Target, a ubiquitin-like domain from a land plant protein: MAMYIRVKRDKATYFIQCDPTEKVLEIKQKLHVLIDKPVNDQRLFLMPNGEVLDDSKSLADQKVENDAVVALTLRKG

Starting binder, a nanobody: QVQLQESGGGLVQAGGSLRLSCAVSGSIPSPALMGWYRQAPGKQREFVASITRGGDTLYRDSVKGRFTISRDNAKNTVYLQMNSLKPEDTAVYYCNAVFLKRGGEITLLQYWGQGTQVTVSS

The two are predicted to dock like this:
């Protein structure tokens, strides 16, 4: 079933079409092509509470729902 | 209109090999990300492999070392070389393509193929 999430970095918002059964690692691979940062440099947080999303678990397993807001930060290189 | 067409599926004995292909047609630029998913009867569709336009790959752990994803950007085609096939690889394999839509806000859109059956007999 198709869904989307809003990934926010600074003032930018990216709308990512995805499926609830996708793992967070797959979402990071989509973001990789958008922001040119490899998956290992990315951290994703489910807003508003700021829980860190685990790469190995699906969006559904971590209660990420359609139209969710996910904050993106980068590891300092 | 974007269409994805898979080919190369079939019946093979365990230990054998198959090569899947998926061509993207339509009047659009090269996909930012292409990949393969699979769905066995009674199971959810699961990720197999993906490759960026720049060649960066990601694999499901259970297929690492056996499957290789590659792409030909000039032909907008992605390939999945499947070696050392096991009965648990039996599934319908779906091609996936991800495109970047620019406008007011940036959107990543994804499109799916119709699927190709892979059956691995013991």
């Amino acid at each position: 079933m198709a869904m989307y999430i809003r990934v926010k970095r600074d003032k930018a918002t990216y709308f990512i079409q995805c499926d609830p059964t996708e793992k967070v690692l797959e979402i990071k691979q989509k973001l990789h092509v958008l922001i040119d940062k490899p998956v290992n440099d990315q951290r994703l947080f489910l807003m508003p509470n700021g829980e860190v999303l685990d790469d190995s678990k699906s969006l559904a397993d971590q209660k990420v729902e359609n139209d969710a807001v996910v904050a993106l930060t980068l590891r300092k290189g | 209109q974007v269409q994805l067409q898979e080919s190369g599926g079939g019946l093979v004995q365990a230990g054998g090999s198959l090569r899947l292909s998926c061509a993207v047609s339509g009047s659009i630029p090269s996909p930012a990300l292409m990949g393969w998913y699979r769905q066995a009867p009674g199971k959810q569709r699961e990720f197999v492999a993906s490759i960026t336009r720049g060649g960066d790959t990601l694999y499901r752990d259970s297929v690492k070392g056996r499957f290789t994803i590659s792409r030909d950007n000039a032909k907008n085609t992605v390939y999945l070389q499947m070696n050392s096939l096991k009965p648990e690889d039996t599934a319908v394999y779906y091609c996936n393509a991800v495109f970047l839509k620019r406008g007011g806000e940036i959107t990543l859109l994804q499109y799916w193929g119709q699927g190709t059956q892979v059956t691995v007999s013991s």

The site spans a strand and a helix of the target. The nanobody's CDR3 loop pairs backbone to backbone with the strand at Phe15 and Gln17, while CDR1, CDR2 and nearby framework residues cover the helix from Leu25 to Val33. Numbering is sequential along each chain, without an antibody scheme. All structures and binding effects here are model predictions, and experiments might show something different. Each variant is compared with the baseline, the best design so far.

Are L108N and L109W worth making? In CDR3, Leu108 pairs with the target strand and packs against its Ile16 and Lys30, while Leu109 grazes its Gln17.

Result: Probably not; binding is predicted to fall. Asn108 hydrogen-bonds to the Gln17 backbone but loses leucine's packing and strand pairing, and Trp109 finds no steady partner. A small polar residue likely suits the space between strand and helix poorly.

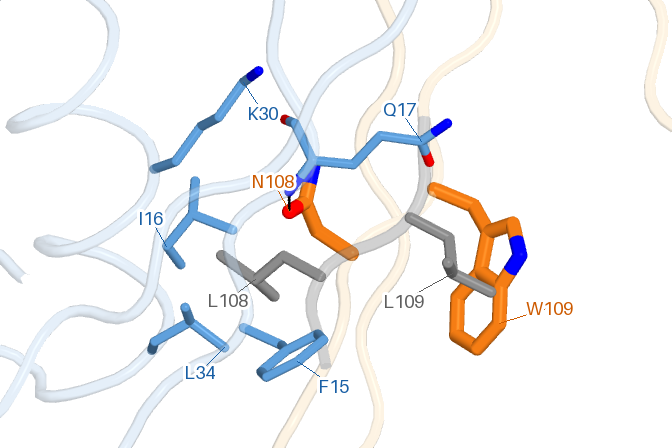
L108N and L109W near target Phe15, Ile16, Gln17 and Lys30, with old side chains gray, new ones orange and target residues blue. Dashes in these pictures mark polar contacts in a single prediction; some don't hold up in repeat predictions, and the text doesn't count them.

Does a variant with L109F and Q110M bind more tightly? Beside the lightly engaged Leu109, CDR3's Gln110 hydrogen-bonds to target Gln17 and Lys30.

Result: No; predicted binding is weaker. Phe109 only brushes target Tyr4 and Gln17. Met110 keeps the backbone bond and adds packing on target Cys18 and Asp19, but loses the Lys30 bond, which may matter more.

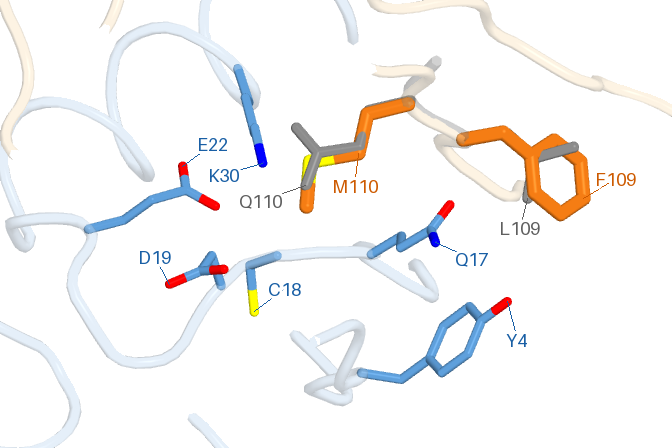
Q110M and L109F with target Tyr4, Gln17, Cys18, Asp19 and Lys30.

Would L33W and D56N make binding worse or better? CDR1's Leu33 rests on target Gln29, Lys30 and Val33, and CDR2's Asp56 hydrogen-bonds to target Gln29 and His32.

Result: Much worse, by prediction. The model cannot place the binder reliably. Tryptophan may be too bulky against the helix, though the lost aspartate charge could also contribute.

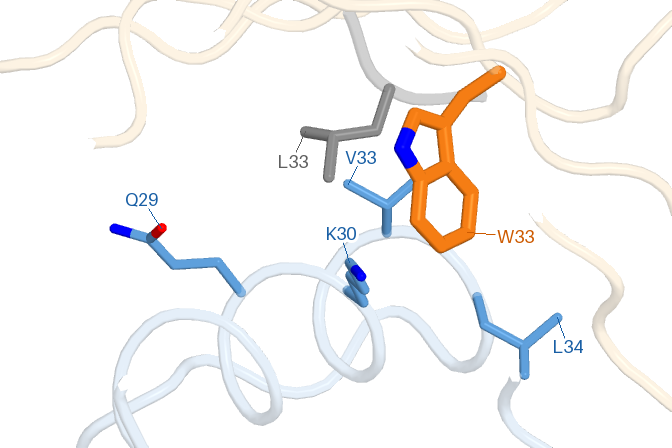
L33W with target Gln29, Lys30, Val33 and Leu34.

How about I28S and R53I? Neither Ile28 in CDR1 nor Arg53 in CDR2 touches the target consistently.

Result: Essentially no change in binding is expected. The replacements also stay clear of the target, which likely explains the tolerance. The baseline stays.

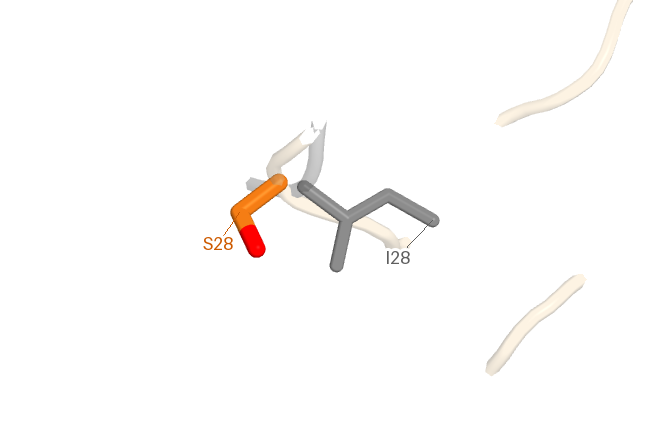
I28S, with no target residue close enough to draw.

Do A32G and L33A tighten binding? Both CDR1 residues pack on target Val33, and Leu33 also reaches Gln29 and Lys30.

Result: No; modelled binding weakens. Gly32 and Ala33 only graze Val33. Trimming both probably leaves the helix poorly covered, despite a new hydrogen bond from binder Gln110 to target Glu22.

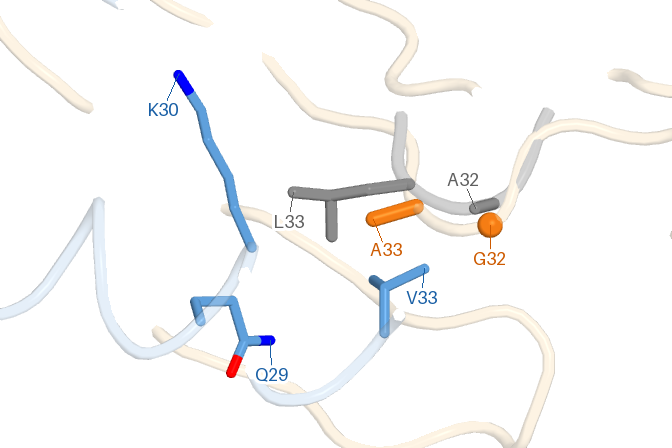
L33A and A32G with target Gln29, Lys30 and Val33.

Would E105Q and L109N hurt or help? In CDR3, Glu105 packs on target Thr13 and Phe15, while Leu109 makes only slight contact with Gln17.

Result: They are predicted to help, and both enter the baseline. Gln105 keeps the Phe15 contact, and Asn109 hydrogen-bonds to target Tyr4. An amide seems a better partner for tyrosine's hydroxyl than leucine, though removing the charge at 105 may share the credit.

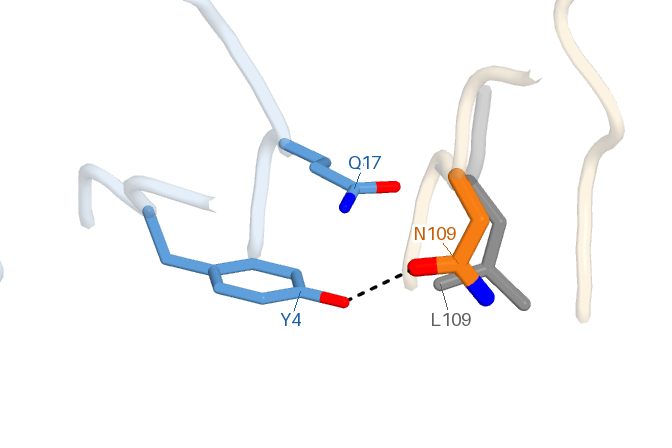
L109N with target Tyr4 and Gln17.

Is it worth adding T52I and T107S? CDR2's Thr52 touches target Val33, and CDR3's Thr107 lies against target Phe15.

Result: Probably not; a drop in binding is predicted. Ile52 adds contacts with target Gln29 and His32, but binder Leu33 loses Val33, suggesting crowding. Ser107 still touches Phe15, with less nonpolar surface to offer its ring.

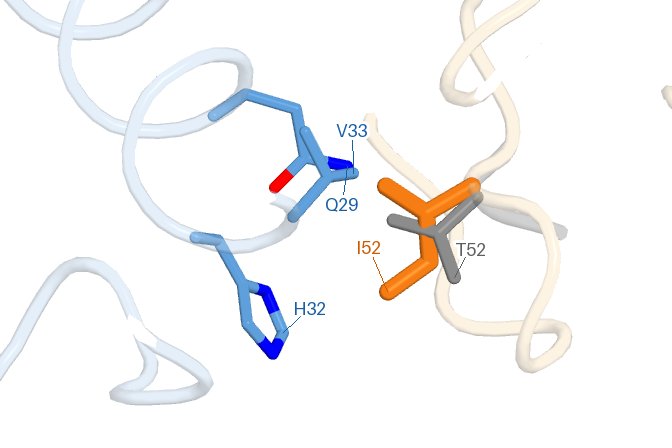
T52I with target Gln29, His32 and Val33.

Is binding tighter with I106K and L108F? Ile106 pairs with the backbone of target Phe15 and packs on Tyr14 and Leu34. Leu108 pairs with the same strand and now touches Leu34 as well as Ile16 and Lys30.

Result: No; computed binding is weaker. Lys106 lies along target residues 12 to 14 and gives up Leu34, while Phe108 keeps its packing but loses its backbone bonds. Binder Tyr37 and Asn109 also lose their bonds to target Glu26 and Tyr4, suggesting the whole fit shifts.

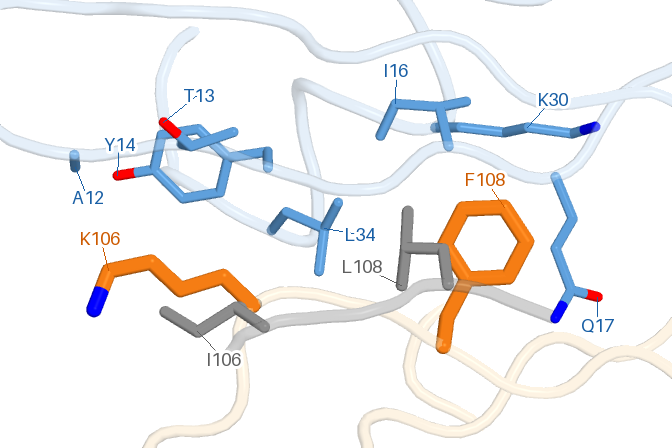
L108F and I106K with target Tyr14, Ile16, Lys30 and Leu34.

Would T107W with L108F be worse or better? Thr107 touches target Phe15, and Leu108 sits between the target's strand and helix.

Result: Far worse, the model predicts. Trp107 reaches target Tyr4 as well as Phe15, but binder Asn109 loses its Tyr4 bond, perhaps displaced by the large ring. Phe108 keeps leucine's contacts this time, so the contacts only partly explain the drop.

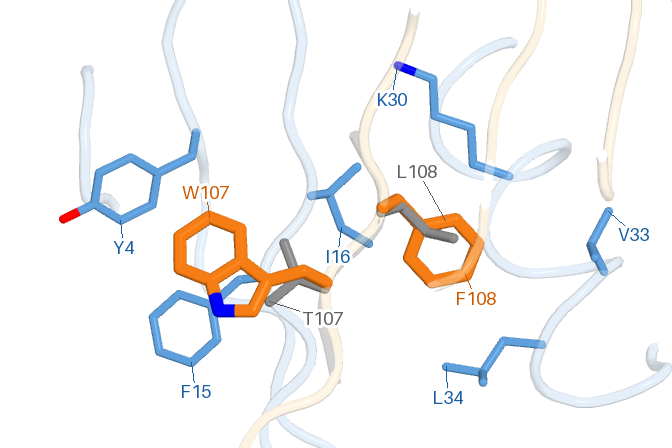
L108F and T107W with target Tyr4, Phe15, Ile16 and Lys30.

Are Q105E and T107L worth a try? Both current residues pack on target Phe15, and the first mutation restores the original glutamate.

Result: Probably not; binding is expected to decline. Both replacements still touch Phe15, so contacts offer no explanation. The restored charge could be responsible, or the loss of threonine's branch next to the backbone, a shape that favors strands.

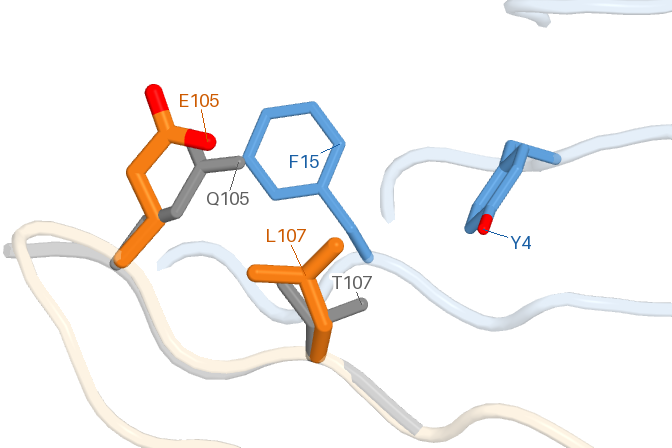
T107L and Q105E with target Tyr4 and Phe15.

Do T52R and L108Y give a tighter binder? Thr52 sits against target Val33, and Leu108 against target Ile16, Lys30 and Leu34.

Result: No; predicted binding is far weaker, and no dependable pose emerges. Both mutations put larger side chains with polar tips against largely nonpolar surfaces, so either could disrupt the fit.

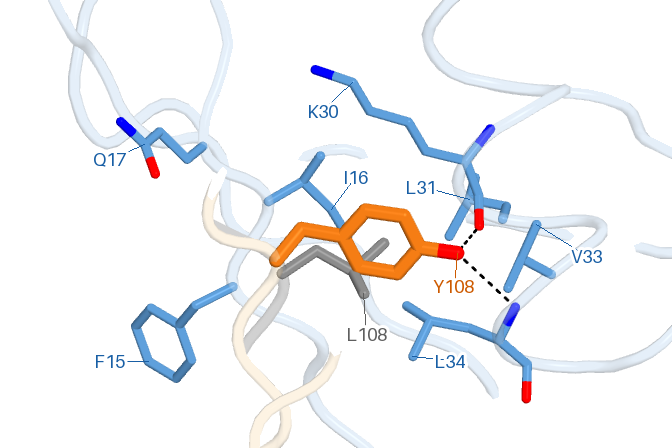
L108Y with target Phe15, Ile16, Lys30 and Leu34.

Would F99L and T107I weaken binding or strengthen it? In CDR3, Phe99 has no steady target contact, while Thr107 rests on target Phe15.

Result: Stronger binding is predicted, and both mutations join the baseline. Leu99 stays off the target, and Ile107 packs on Phe15. Isoleucine keeps threonine's branching while offering the ring more hydrocarbon, a plausible benefit, though Leu99 might help by shaping the loop.

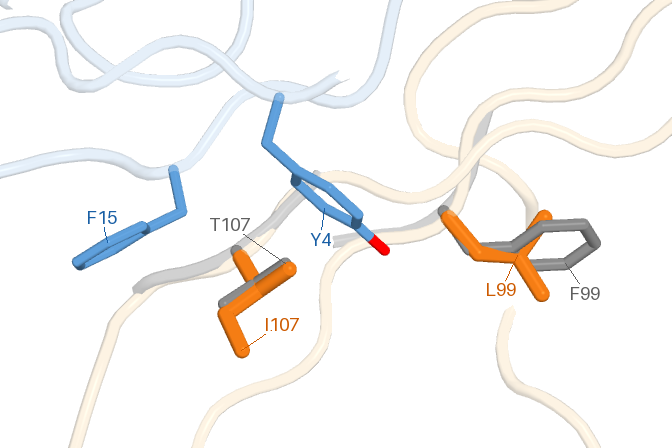
T107I and F99L with target Tyr4 and Phe15.

What about V98W and I107L? CDR3's Val98 just brushes target Lys30, and Ile107 packs on target Phe15.

Result: Probably not worthwhile; a large fall in binding is predicted. Trp98 packs on target Gln17 and Lys30, and Leu107 on Tyr4 and Phe15. However, binder Ala32, Leu108 and Gln110 lose their packing on target Val33, Ile16 and Gln17, respectively. The tryptophan may wedge the surfaces apart, and leucine may suit the strand less well.

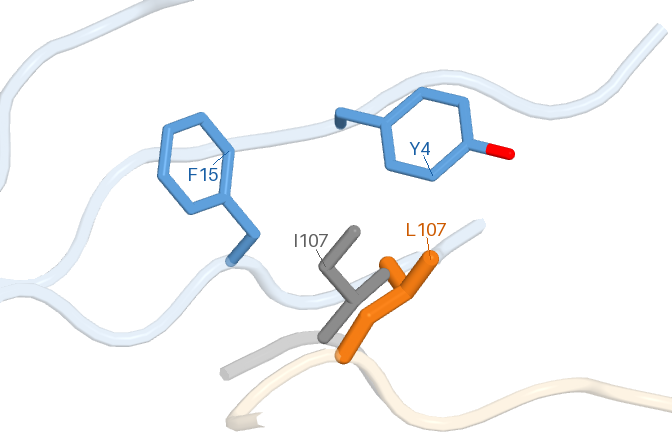
I107L with target Tyr4 and Phe15.

Does the binder hold more tightly with G54R and N109L? CDR2's Gly54 has no steady contact, while Asn109 hydrogen-bonds to target Tyr4.

Result: No; modelled binding is weaker. Arg54 gains a salt bridge with target Asp36, but Leu109 loses the Tyr4 bond and only skims Gln17. This fits a useful role for Asn109, although replacing a flexible glycine may carry its own cost.

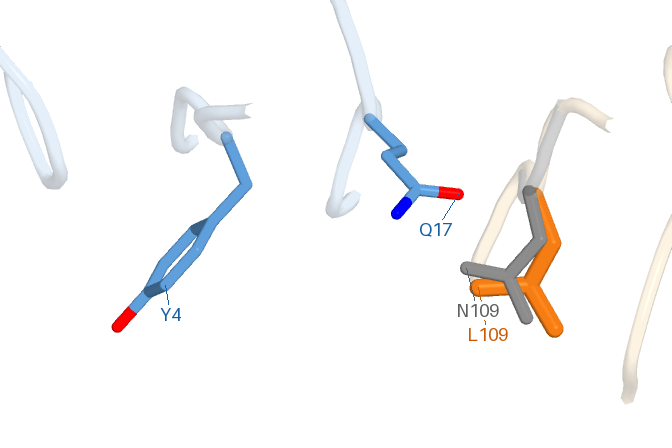
N109L with target Tyr4 and Gln17.

Would L33F and S50G leave binding worse or better? Leu33 packs on target Gln29 and Lys30, and CDR2's Ser50 lightly touches Gln29.

Result: Much worse in the prediction, with the binder's placement uncertain. As with tryptophan, an aromatic ring at 33 may not fit against the helix, and glycine could also loosen the binder's own structure.

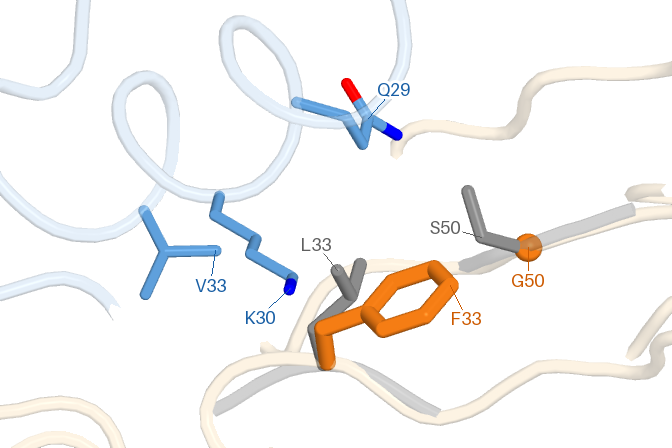
L33F and S50G, laid onto the baseline pose, with target Gln29, Lys30 and Val33.

Would I107Y and L108P be worthwhile? Ile107 lies on target Phe15, and Leu108 supplies both packing and backbone bonds to the target strand.

Result: Probably not; predicted binding drops sharply, and the model settles on no reliable pose. Proline lacks the backbone NH needed for full strand pairing, and tyrosine adds bulk beside Phe15, so both are plausible causes.

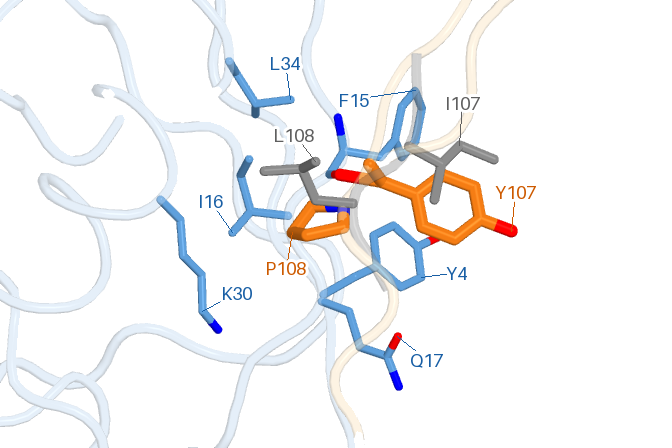
L108P and I107Y with target Tyr4, Phe15, Ile16 and Gln17.

Do L33I and V98I make binding tighter? Leu33 packs on target Gln29 and Lys30, and Val98 grazes Lys30.

Result: No; computed binding is far weaker. Ile33 touches Lys30 and Val33 but loses Gln29, and binder Asp56 loses its backbone bond to Gln29 too. Ile98 still only grazes Lys30. Leucine's exact shape may matter at 33, though these modest shifts do not fully explain so large a loss.

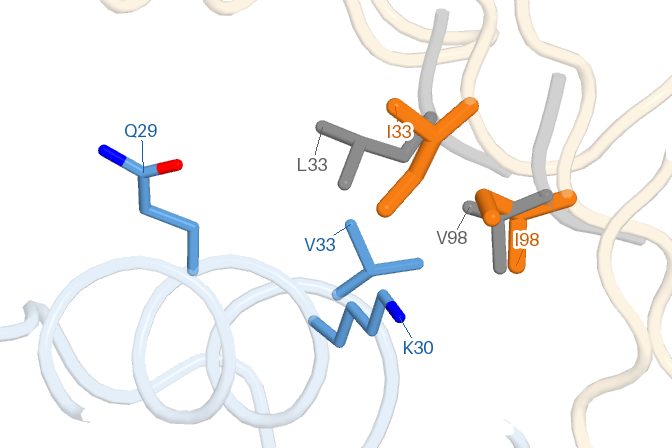
L33I and V98I with target Gln29, Lys30 and Val33.

The best design carries F99L, E105Q, T107I and L109N, all in CDR3. It is predicted to bind far better than the start, and its modelled interface is confident.

Final binder: QVQLQESGGGLVQAGGSLRLSCAVSGSIPSPALMGWYRQAPGKQREFVASITRGGDTLYRDSVKGRFTISRDNAKNTVYLQMNSLKPEDTAVYYCNAVLLKRGGQIILNQYWGQGTQVTVSS

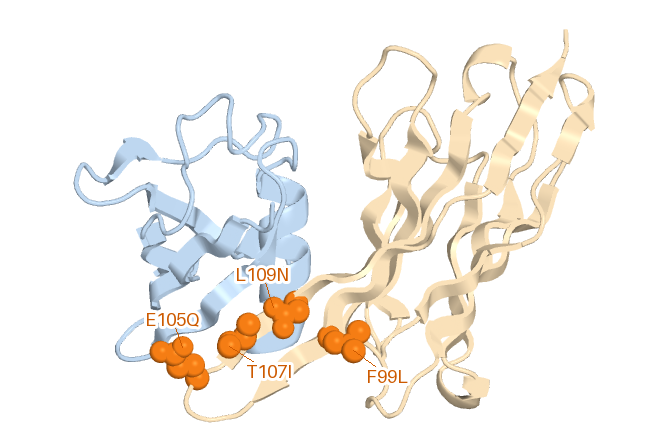
The final complex, with the target pale blue, the binder pale orange and side chains that differ from the start as orange spheres.

So what does this target want? Mutations came in pairs, so preferences at single positions are inferences. Along the target strand, the predictions favor intact backbone pairing from binder Ile106 and Leu108, with leucine filling the space by target Ile16, Lys30 and Leu34. They favor a branched, nonpolar Ile107 and a neutral Gln105 against target Phe15, and amides at binder 109 and 110 to hydrogen-bond with target Tyr4 and Lys30.

On the target helix, they favor keeping binder Leu33 against Gln29 and Lys30, and compact Ala32 and Thr52 against Val33. Binder Asp56, Leu58, Tyr37 and Phe47 complete that face, though the last three were never varied.

The predictions argue against aromatic rings at binder 33, 98, 107 and 108, proline in the paired strand, and trimming the side chains that cover the helix. Added contacts repeatedly fail to pay off when existing hydrogen bonds or packing are lost along the way.